Researcher: The target is an anti-sigma factor antagonist from Pseudonocardiales bacterium, and the binder is a nanobody. Both are numbered sequentially along the chains shown.

Target sequence: MVAEGAPGLPIHPGSSAEPLNYVDNGLLSVDVHQMAQGVLAIYIAGELDMLTGPPLQDRLEELLATRPGRVIIDLSGVSFMGSTGLSVLICARQNAIATGTTLQLSGTSGRAVTVPLEVTGLNQLFEILPTPPTIGCEHR

Starting nanobody sequence: EVQLQASGGGLVQAGGSLRLSCAASRSIDSMPHRGWYRQAPGKQRELVASISMDGITIYPDSVKGRFAISRDNAENTVYLQMNSLKPEDTAVYYCNTFEDGGDVFWGQGTQVTVSS

Co-folded model of the target and the binder:
């Protein structure tokens, strides 16, 4: 009962990232784009829970270890975020401080992201962009 | 349902210290996010301290270095140690718990008054 095939491949938003492994639930995709020298945009889609959180945290740690000047995490594709997802963002914030990286969030207007950030007050501690970063004029 | 009870508020002179406690009515073994917040008259509720499921603590600049959040999972309790208190710290202080399943629970407030 556990190994229902995930729907086929997730819709690929671009070409610069490897998606996370498929799991029985909590499928999450991570798409990384270099917007400019030293500027990364990371698009996250799916559910942020105890199954998907740890690999996402590892991925974000890898990216931050390259010491980019600026990272934008776009959450517009996030459909659920519990306390594990908040921990991933908090850890990313602390890692960004340690690497001298400016960390920003975008795509936080959906209820799945707005509610957790507002009820915890963490929206006050992140710099939130009003619009997602512009990637090339693909697929729109 | 989780009931949260905050306590430890009171009147204190500027430069003094207080320790707030927030006990949960039952075990919360899922290691949820816990937070302390405050609301002064006429102002919006603001985050004062948070501790993640992994134990990472975060503070806004206004209290960093003066306040410390900690937790005791065996007692289902979080604490807020407040040092070097200032009159602008006067507010009603609240605690909450945000769980992995998306549920949030709030405690009733405890008044902190800092006189000059």
């Amino acid at each position: 009962m556990v190994a229902e095939g995930a729907p086929g491949l997730p819709i690929h938003p671009g070409s610069s990232a490897e998606p996370l492994n498929y799991v029985d639930n909590g499928l999450l995709s991570v798409d990384v784009h270099q917007m400019a020298q030293g500027v990364l945009a990371i698009y996250i889609a799916g559910e942020l829970d105890m199954l998907t959180g740890p690999p996402l945290q590892d991925r974000l740690e890898e990216l931050l270890a390259t010491r980019p000047g600026r990272v934008i995490i776009d959450l517009s594709g996030v459909s659920f975020m519990g306390s594990t997802g908040l921990s991933v963002l908090i850890c990313a914030r602390q890692n960004a401080i340690a690497t001298g990286t400016t960390l920003q969030l975008s795509g936080t207007s959906g209820r799945a992201v707005t509610v957790p950030l507002e009820v915890t007050g963490l929206n006050q501690l992140f710099e939130i962009l009003p619009t997602p970063p512009t990637i090339g004029c693909e697929h729109r | 349902e989780v009931q949260l009870q905050a306590s430890g508020g009171g009147l204190v002179q500027a430069g003094g210290s207080l320790r707030l406690s927030c006990a949960a009515s039952r075990s919360i073994d899922s290691m949820p996010h816990r937070g302390w917040y405050r609301q002064a008259p006429g102002k919006q509720r603001e985050l004062v301290a948070s501790i993640s499921m992994d134990g990472i603590t975060i503070y806004p600049d206004s209290v960093k270095g003066r306040f410390a959040i900690s937790r005791d999972n065996a007692e289902n309790t979080v604490y807020l140690q407040m040092n070097s208190l200032k009159p602008e710290d006067t507010a009603v202080y609240y605690c909450n718990t945000f769980e992995d399943g998306g549920d949030v629970f709030w405690g009733q407030g405890t008044q902190v008054t800092v006189s000059s």

Modeller: Every structure and outcome here is computed by a structure prediction model, and none has been tested in the laboratory.

Researcher: The starting design is the current lead. What happens with aspartate 54 to glutamate in CDR2 and phenylalanine 98 to tryptophan in CDR3?

Modeller: This mutant is predicted to bind far more weakly, so the lead stays. In the lead, the binder's Phe98 packs against the target's Gly82, Ser83, Leu86, Pro116, Val119 and Thr120, while Asp54 only comes near Gln57 and Ser87. The mutant has no reliable predicted placement, so there are no new contacts to compare. Tryptophan may be too large for the space Phe98 fills, but the two changes are not separated.

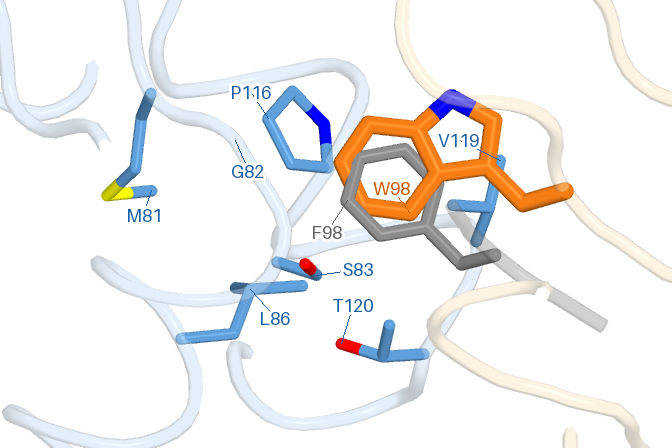
Phenylalanine 98 to tryptophan, with the old side chain in gray, the new one in orange and target residues, including Gly82, Leu86 and Pro116, in blue. Each close-up shows one of several predicted models, with close polar atoms joined by dashes; only those that persist from model to model count as bonds in the text.

Researcher: And proline 32 to arginine in CDR1 with serine 50 to methionine in CDR2?

Modeller: Predicted binding is about the same, and the lead is kept. Residue 32 stays at the edge of the target's Ser83 either way. Ser50 has only slight contact with Leu122, whereas Met50 packs on Thr120 and Leu122. Nearby, the binder's His33 gives up Thr120 for Ser83. That exchange may be why the added greasy contact brings no net gain.

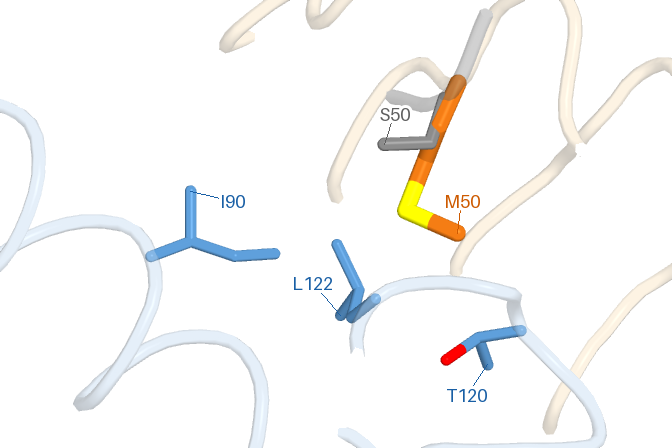
Serine 50 to methionine, shown with the target's Ile90, Thr120 and Leu122.

Researcher: What about asparagine 96 to aspartate and glycine 102 to valine, both in CDR3?

Modeller: Predicted binding is far weaker, and the lead is unchanged. Asn96 uses its side chain to hydrogen-bond with the backbone of the target's Val119, and Gly102 sits lightly against Phe80. The mutant's pose is too uncertain to show what replaces these contacts. Aspartate's negative charge may not suit this spot, though valine could equally be to blame.

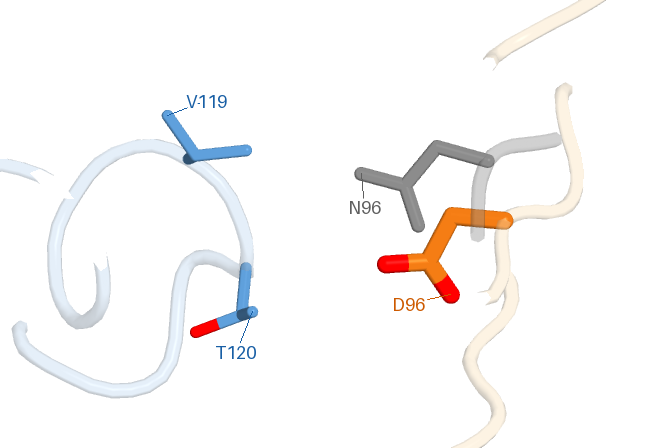
Asparagine 96 to aspartate, shown with the target's Val119 and Thr120.

Researcher: Now phenylalanine 98 to lysine, together with glycine 101 to lysine beside it?

Modeller: This one is also predicted to bind far more weakly, so it is not carried forward. Phe98 has the broad packing already described, and Gly101 merely grazes the target's Phe80. Again the model offers no dependable pose. A charged lysine is probably a poor substitute for an aromatic ring against Leu86 and Pro116, but the second lysine may contribute.

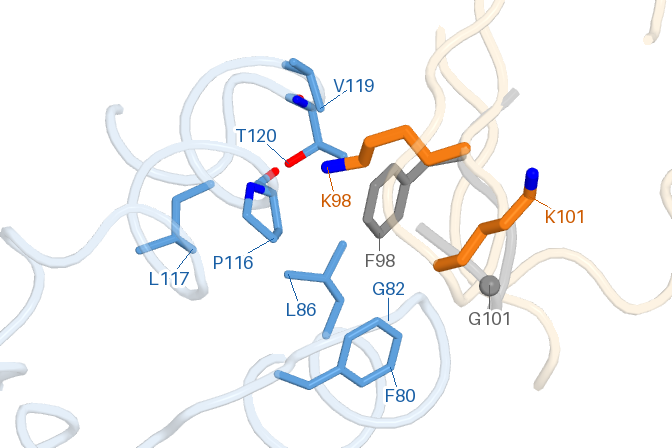
Phenylalanine 98 to lysine and glycine 101 to lysine, laid onto the earlier design's pose near the target's Phe80, Leu86 and Pro116.

Researcher: How does proline 32 to leucine with serine 52 to asparagine in CDR2 compare?

Modeller: There is no real change in predicted binding, and the lead stays. Leu32 remains at the margin of the target's Ser83, as Pro32 does, and Asn52 packs on Ser87 just as Ser52 does. Asparagine is still polar and uncharged, which may be why the contact survives.

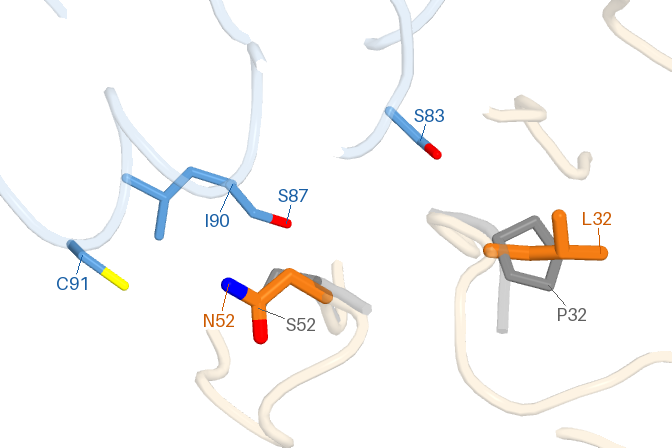
Serine 52 to asparagine and proline 32 to leucine, shown with the target's Ser83, Ser87, Ile90 and Cys91.

Researcher: And aspartate 29 to serine in CDR1 with glycine 102 to alanine?

Modeller: This mutant is predicted to bind more tightly and becomes the current lead. Residue 29 has no steady target contact before or after. Ala102 packs on the target's Phe80, where Gly102 makes only slight contact. Alanine's small extra bulk may help there, but the gain belongs to the pair.

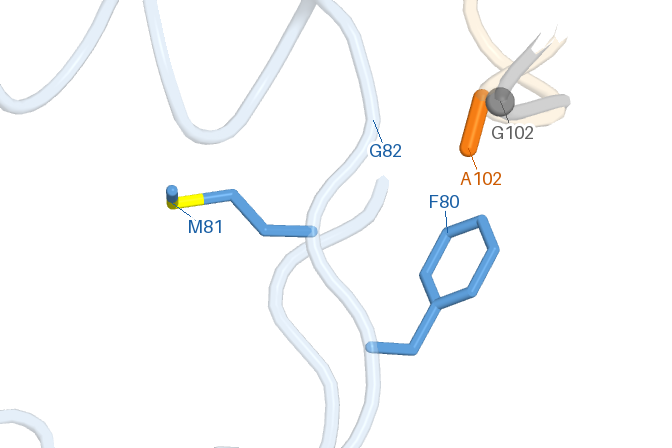
Glycine 102 to alanine, shown with the target's Phe80, Met81 and Gly82.

Researcher: On that lead, what does isoleucine 56 to glutamine in CDR2 do?

Modeller: It makes predicted binding far weaker, so the lead remains. Ile56 packs on the target's Ile90, Cys91 and Gln94; Gln56 keeps only Cys91. Elsewhere, Asn96 loses its bond to Val119, and Glu99 loses its backbone pairing with Ser83. As the only change, glutamine accounts for the drop, perhaps because a polar side chain suits this greasy contact poorly.

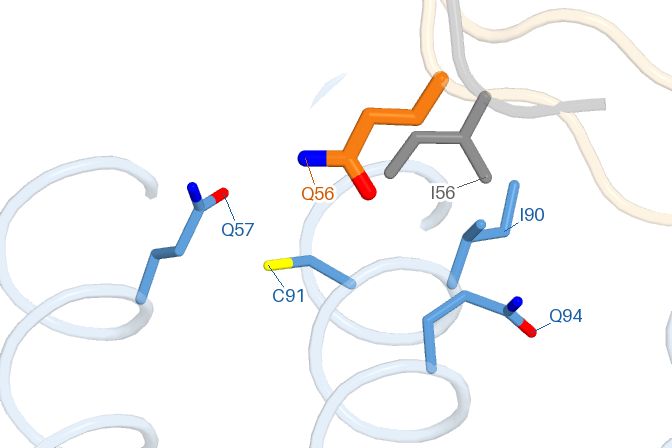
Isoleucine 56 to glutamine, shown with the target's Gln57, Ile90, Cys91 and Gln94.

Researcher: Next, methionine 53 to tyrosine in CDR2 and glutamate 99 to threonine in CDR3?

Modeller: Predicted binding is stronger, and this is the new lead. Tyr53 packs on the target's Thr84 and Ser87, as Met53 does, and Thr99 keeps the backbone pairing with Ser83. The binder's Asp100 even loses its hydrogen bonds to Thr84. The contacts therefore don't explain the gain, and it can't be assigned to either change.

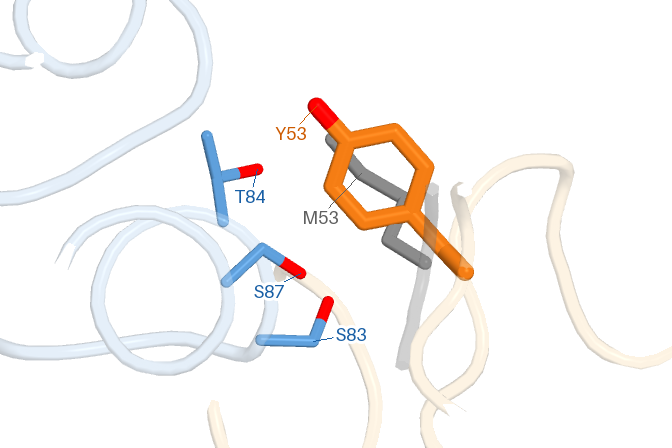
Methionine 53 to tyrosine, shown with the target's Ser83, Thr84 and Ser87.

Researcher: What if serine 52 becomes valine, alone?

Modeller: The mutant is predicted to bind far more weakly, and the lead holds. Ser52 lies lightly against the target's Ser87 and Ile90. Val52 packs on Ile90 and Leu122, and Asp100 regains hydrogen bonds to Thr84. On paper that looks like more contact, so the listed contacts leave the loss unexplained.

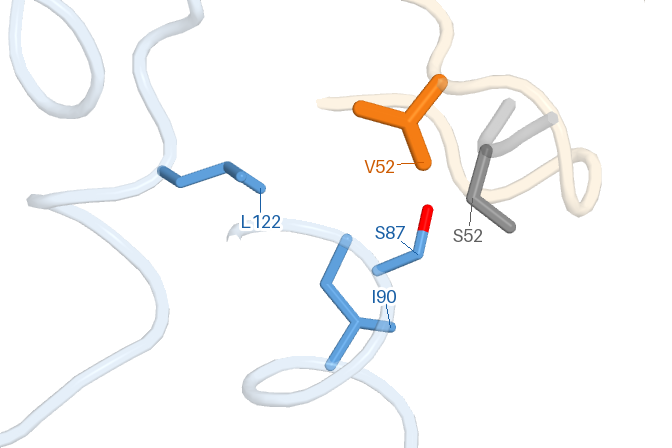
Serine 52 to valine, shown with the target's Ser87, Ile90 and Leu122.

Researcher: And methionine 31 to aspartate in CDR1?

Modeller: Predicted binding is weaker, so the lead is not replaced. Met31 packs on the target's Met50 and hydrogen-bonds to Ser83 through its own backbone. Asp31 keeps only a slight contact with Ser83. New hydrogen bonds from Asp100 to the backbones of Met50 and Thr84 don't make up the difference. The negative charge introduced at 31 is a possible cause.

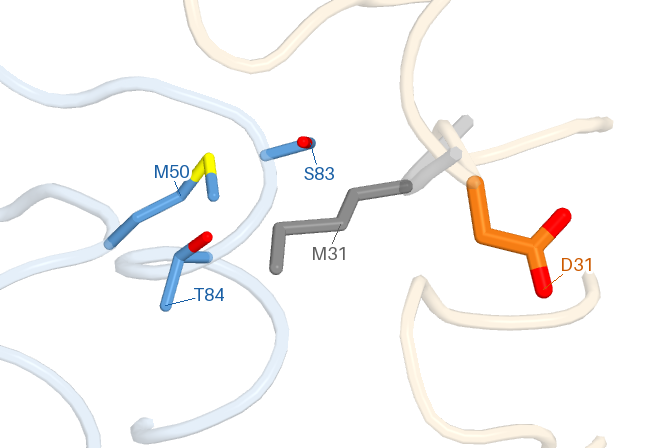
Methionine 31 to aspartate, shown with the target's Met50, Ser83 and Thr84.

Researcher: Then serine 52 to isoleucine with glycine 101 to arginine?

Modeller: It is predicted to bind more weakly, and the lead stays. Ile52 packs on the target's Ser87 and Ile90, while Arg101 stays at the fringe of Phe80, like Gly101. Meanwhile Ile56 loses its packing on Ile90, and Phe98 loses Val119. The bulk of Ile52 may disturb its neighbors, but arginine's share is unknown.

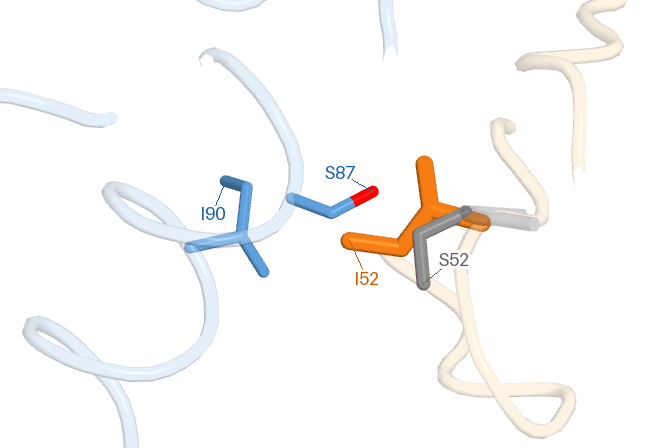
Serine 52 to isoleucine, shown with the target's Ser87 and Ile90.

Researcher: Back at position 31, what about methionine to asparagine?

Modeller: Predicted binding is essentially level with the lead, which is kept. Asn31 loses the packing on the target's Met50 but retains the backbone hydrogen bond to Ser83. Asp100 now packs on Met50 and bonds to Thr84. Unlike aspartate, asparagine is uncharged, which may be why it is tolerated.

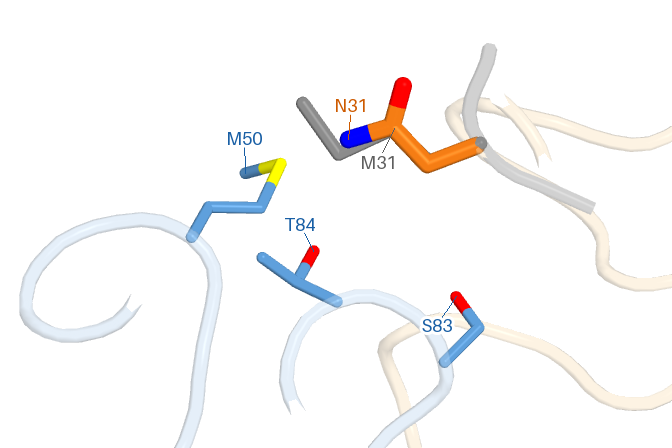
Methionine 31 to asparagine, shown with the target's Met50, Ser83 and Thr84.

Researcher: And tyrosine 53 to proline with glycine 101 to leucine?

Modeller: Little changes in predicted binding, and the lead is retained. Pro53 packs on the target's Ser83 and Ser87, where Tyr53 packs on Thr84 and Ser87. Leu101 still only skims Phe80. One modest contact replaces another, which may be why the outcome is flat.

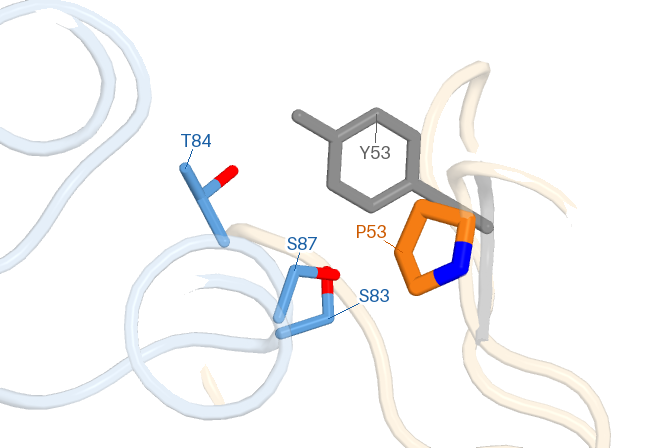
Tyrosine 53 to proline, shown with the target's Ser83, Thr84 and Ser87.

Researcher: How about asparagine 96 to glycine and threonine 99 to arginine?

Modeller: Predicted binding is far weaker, so neither change is kept. Asn96's hydrogen bond to Val119 goes, as does Thr99's backbone pairing with the target's Ser83. Asp100 also loses its backbone bond to Ser83, and Ala102 its packing on Phe80. Glycine has no side chain to replace asparagine's, but arginine's bulk and charge may matter as much.

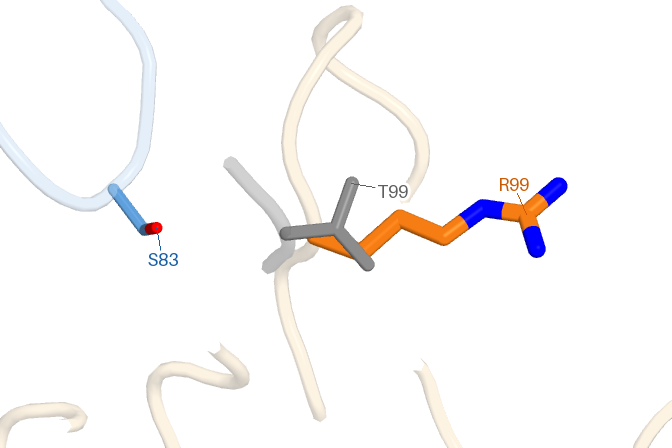
Threonine 99 to arginine, shown with the target's Ser83.

Researcher: What does histidine 33 to leucine do in CDR1?

Modeller: It is predicted to bind more tightly and becomes the current lead. His33 packs only on the target's Thr120; Leu33 packs on Leu86, Ile90 and Thr120. Ile58 also gains Arg93 and Leu122, although Asn96 loses its hydrogen bond to Val119. This change stands alone, and a greasy side chain plausibly suits Leu86 and Ile90 better.

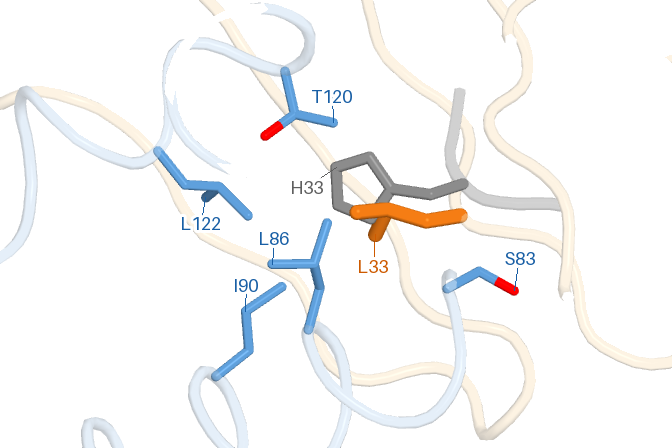
Histidine 33 to leucine, shown with the target's Ser83, Leu86, Ile90, Thr120 and Leu122.

Researcher: And tyrosine 53 to tryptophan with asparagine 96 to proline?

Modeller: Predicted binding is far weaker, and the lead stands. Trp53 packs on the target's Thr84 and Ser87, but Pro96 loses even the slight contact Asn96 has with Val119. The whole pose shifts: Met31 loses Met50 and Ser83, and Leu33 loses Ile90. The contacts don't show which change causes this.

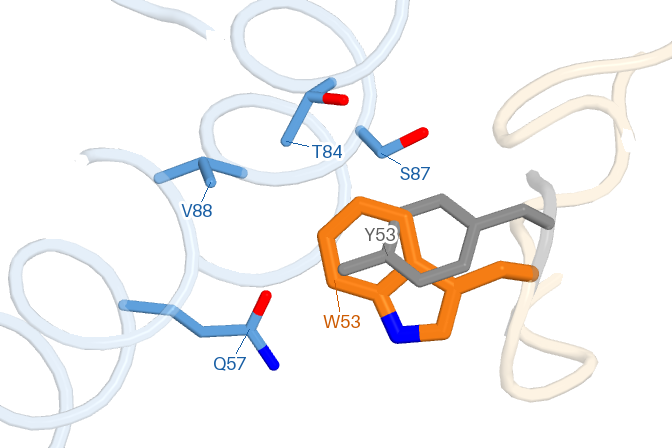
Tyrosine 53 to tryptophan, shown with the target's Gln57, Thr84, Ser87 and Val88.

Researcher: So which design is best overall?

Modeller: The one with leucine 33, carrying serine 29, tyrosine 53, threonine 99 and alanine 102 as well. It is predicted to bind far more tightly than the starting design.

Best design sequence: EVQLQASGGGLVQAGGSLRLSCAASRSISSMPLRGWYRQAPGKQRELVASISYDGITIYPDSVKGRFAISRDNAENTVYLQMNSLKPEDTAVYYCNTFTDGADVFWGQGTQVTVSS

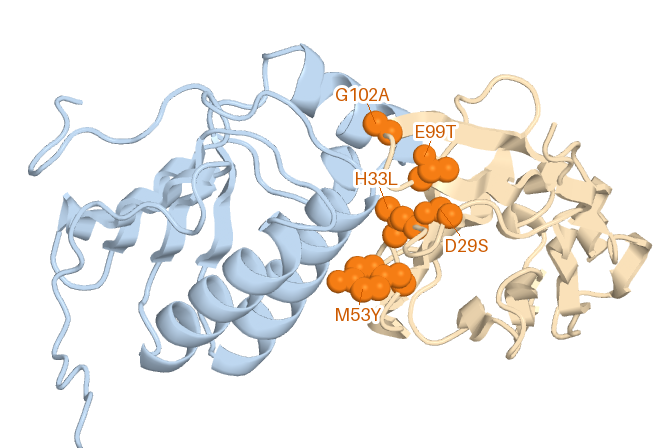
The whole complex, target in pale blue and binder in pale orange, with the side chains that differ from the start as orange spheres.

Researcher: What does this target want from a binder?

Modeller: The predictions favor greasy side chains over its greasy helix surface. Leucine at 33 reaches Leu86 and Ile90, and isoleucine at 56 covers Ile90 and Cys91; polar glutamine at 56 is costly. Phenylalanine at 98 looks central, since both mutants that replace it fare far worse, though each carries a second change.

Position 52 favors small, polar serine. Valine is clearly worse, isoleucine is worse in a pair, and asparagine seems tolerated. At 31, methionine or asparagine is acceptable, but aspartate is best avoided.

Along Ser83, the predictions favor keeping the backbone hydrogen bonds from 31, 99 and 100. Threonine suits 99, while arginine there appears only in a much weaker pair. A small alanine at 102 fits beside Phe80; valine is doubtful.

Asparagine is the safest choice at 96, because every mutant that replaces it is far weaker, but always alongside another change. Its hydrogen bond to Val119 is absent from the best design, so its role remains unclear. Position 53 is also unsettled: tyrosine and proline both look workable, and tryptophan is unproven.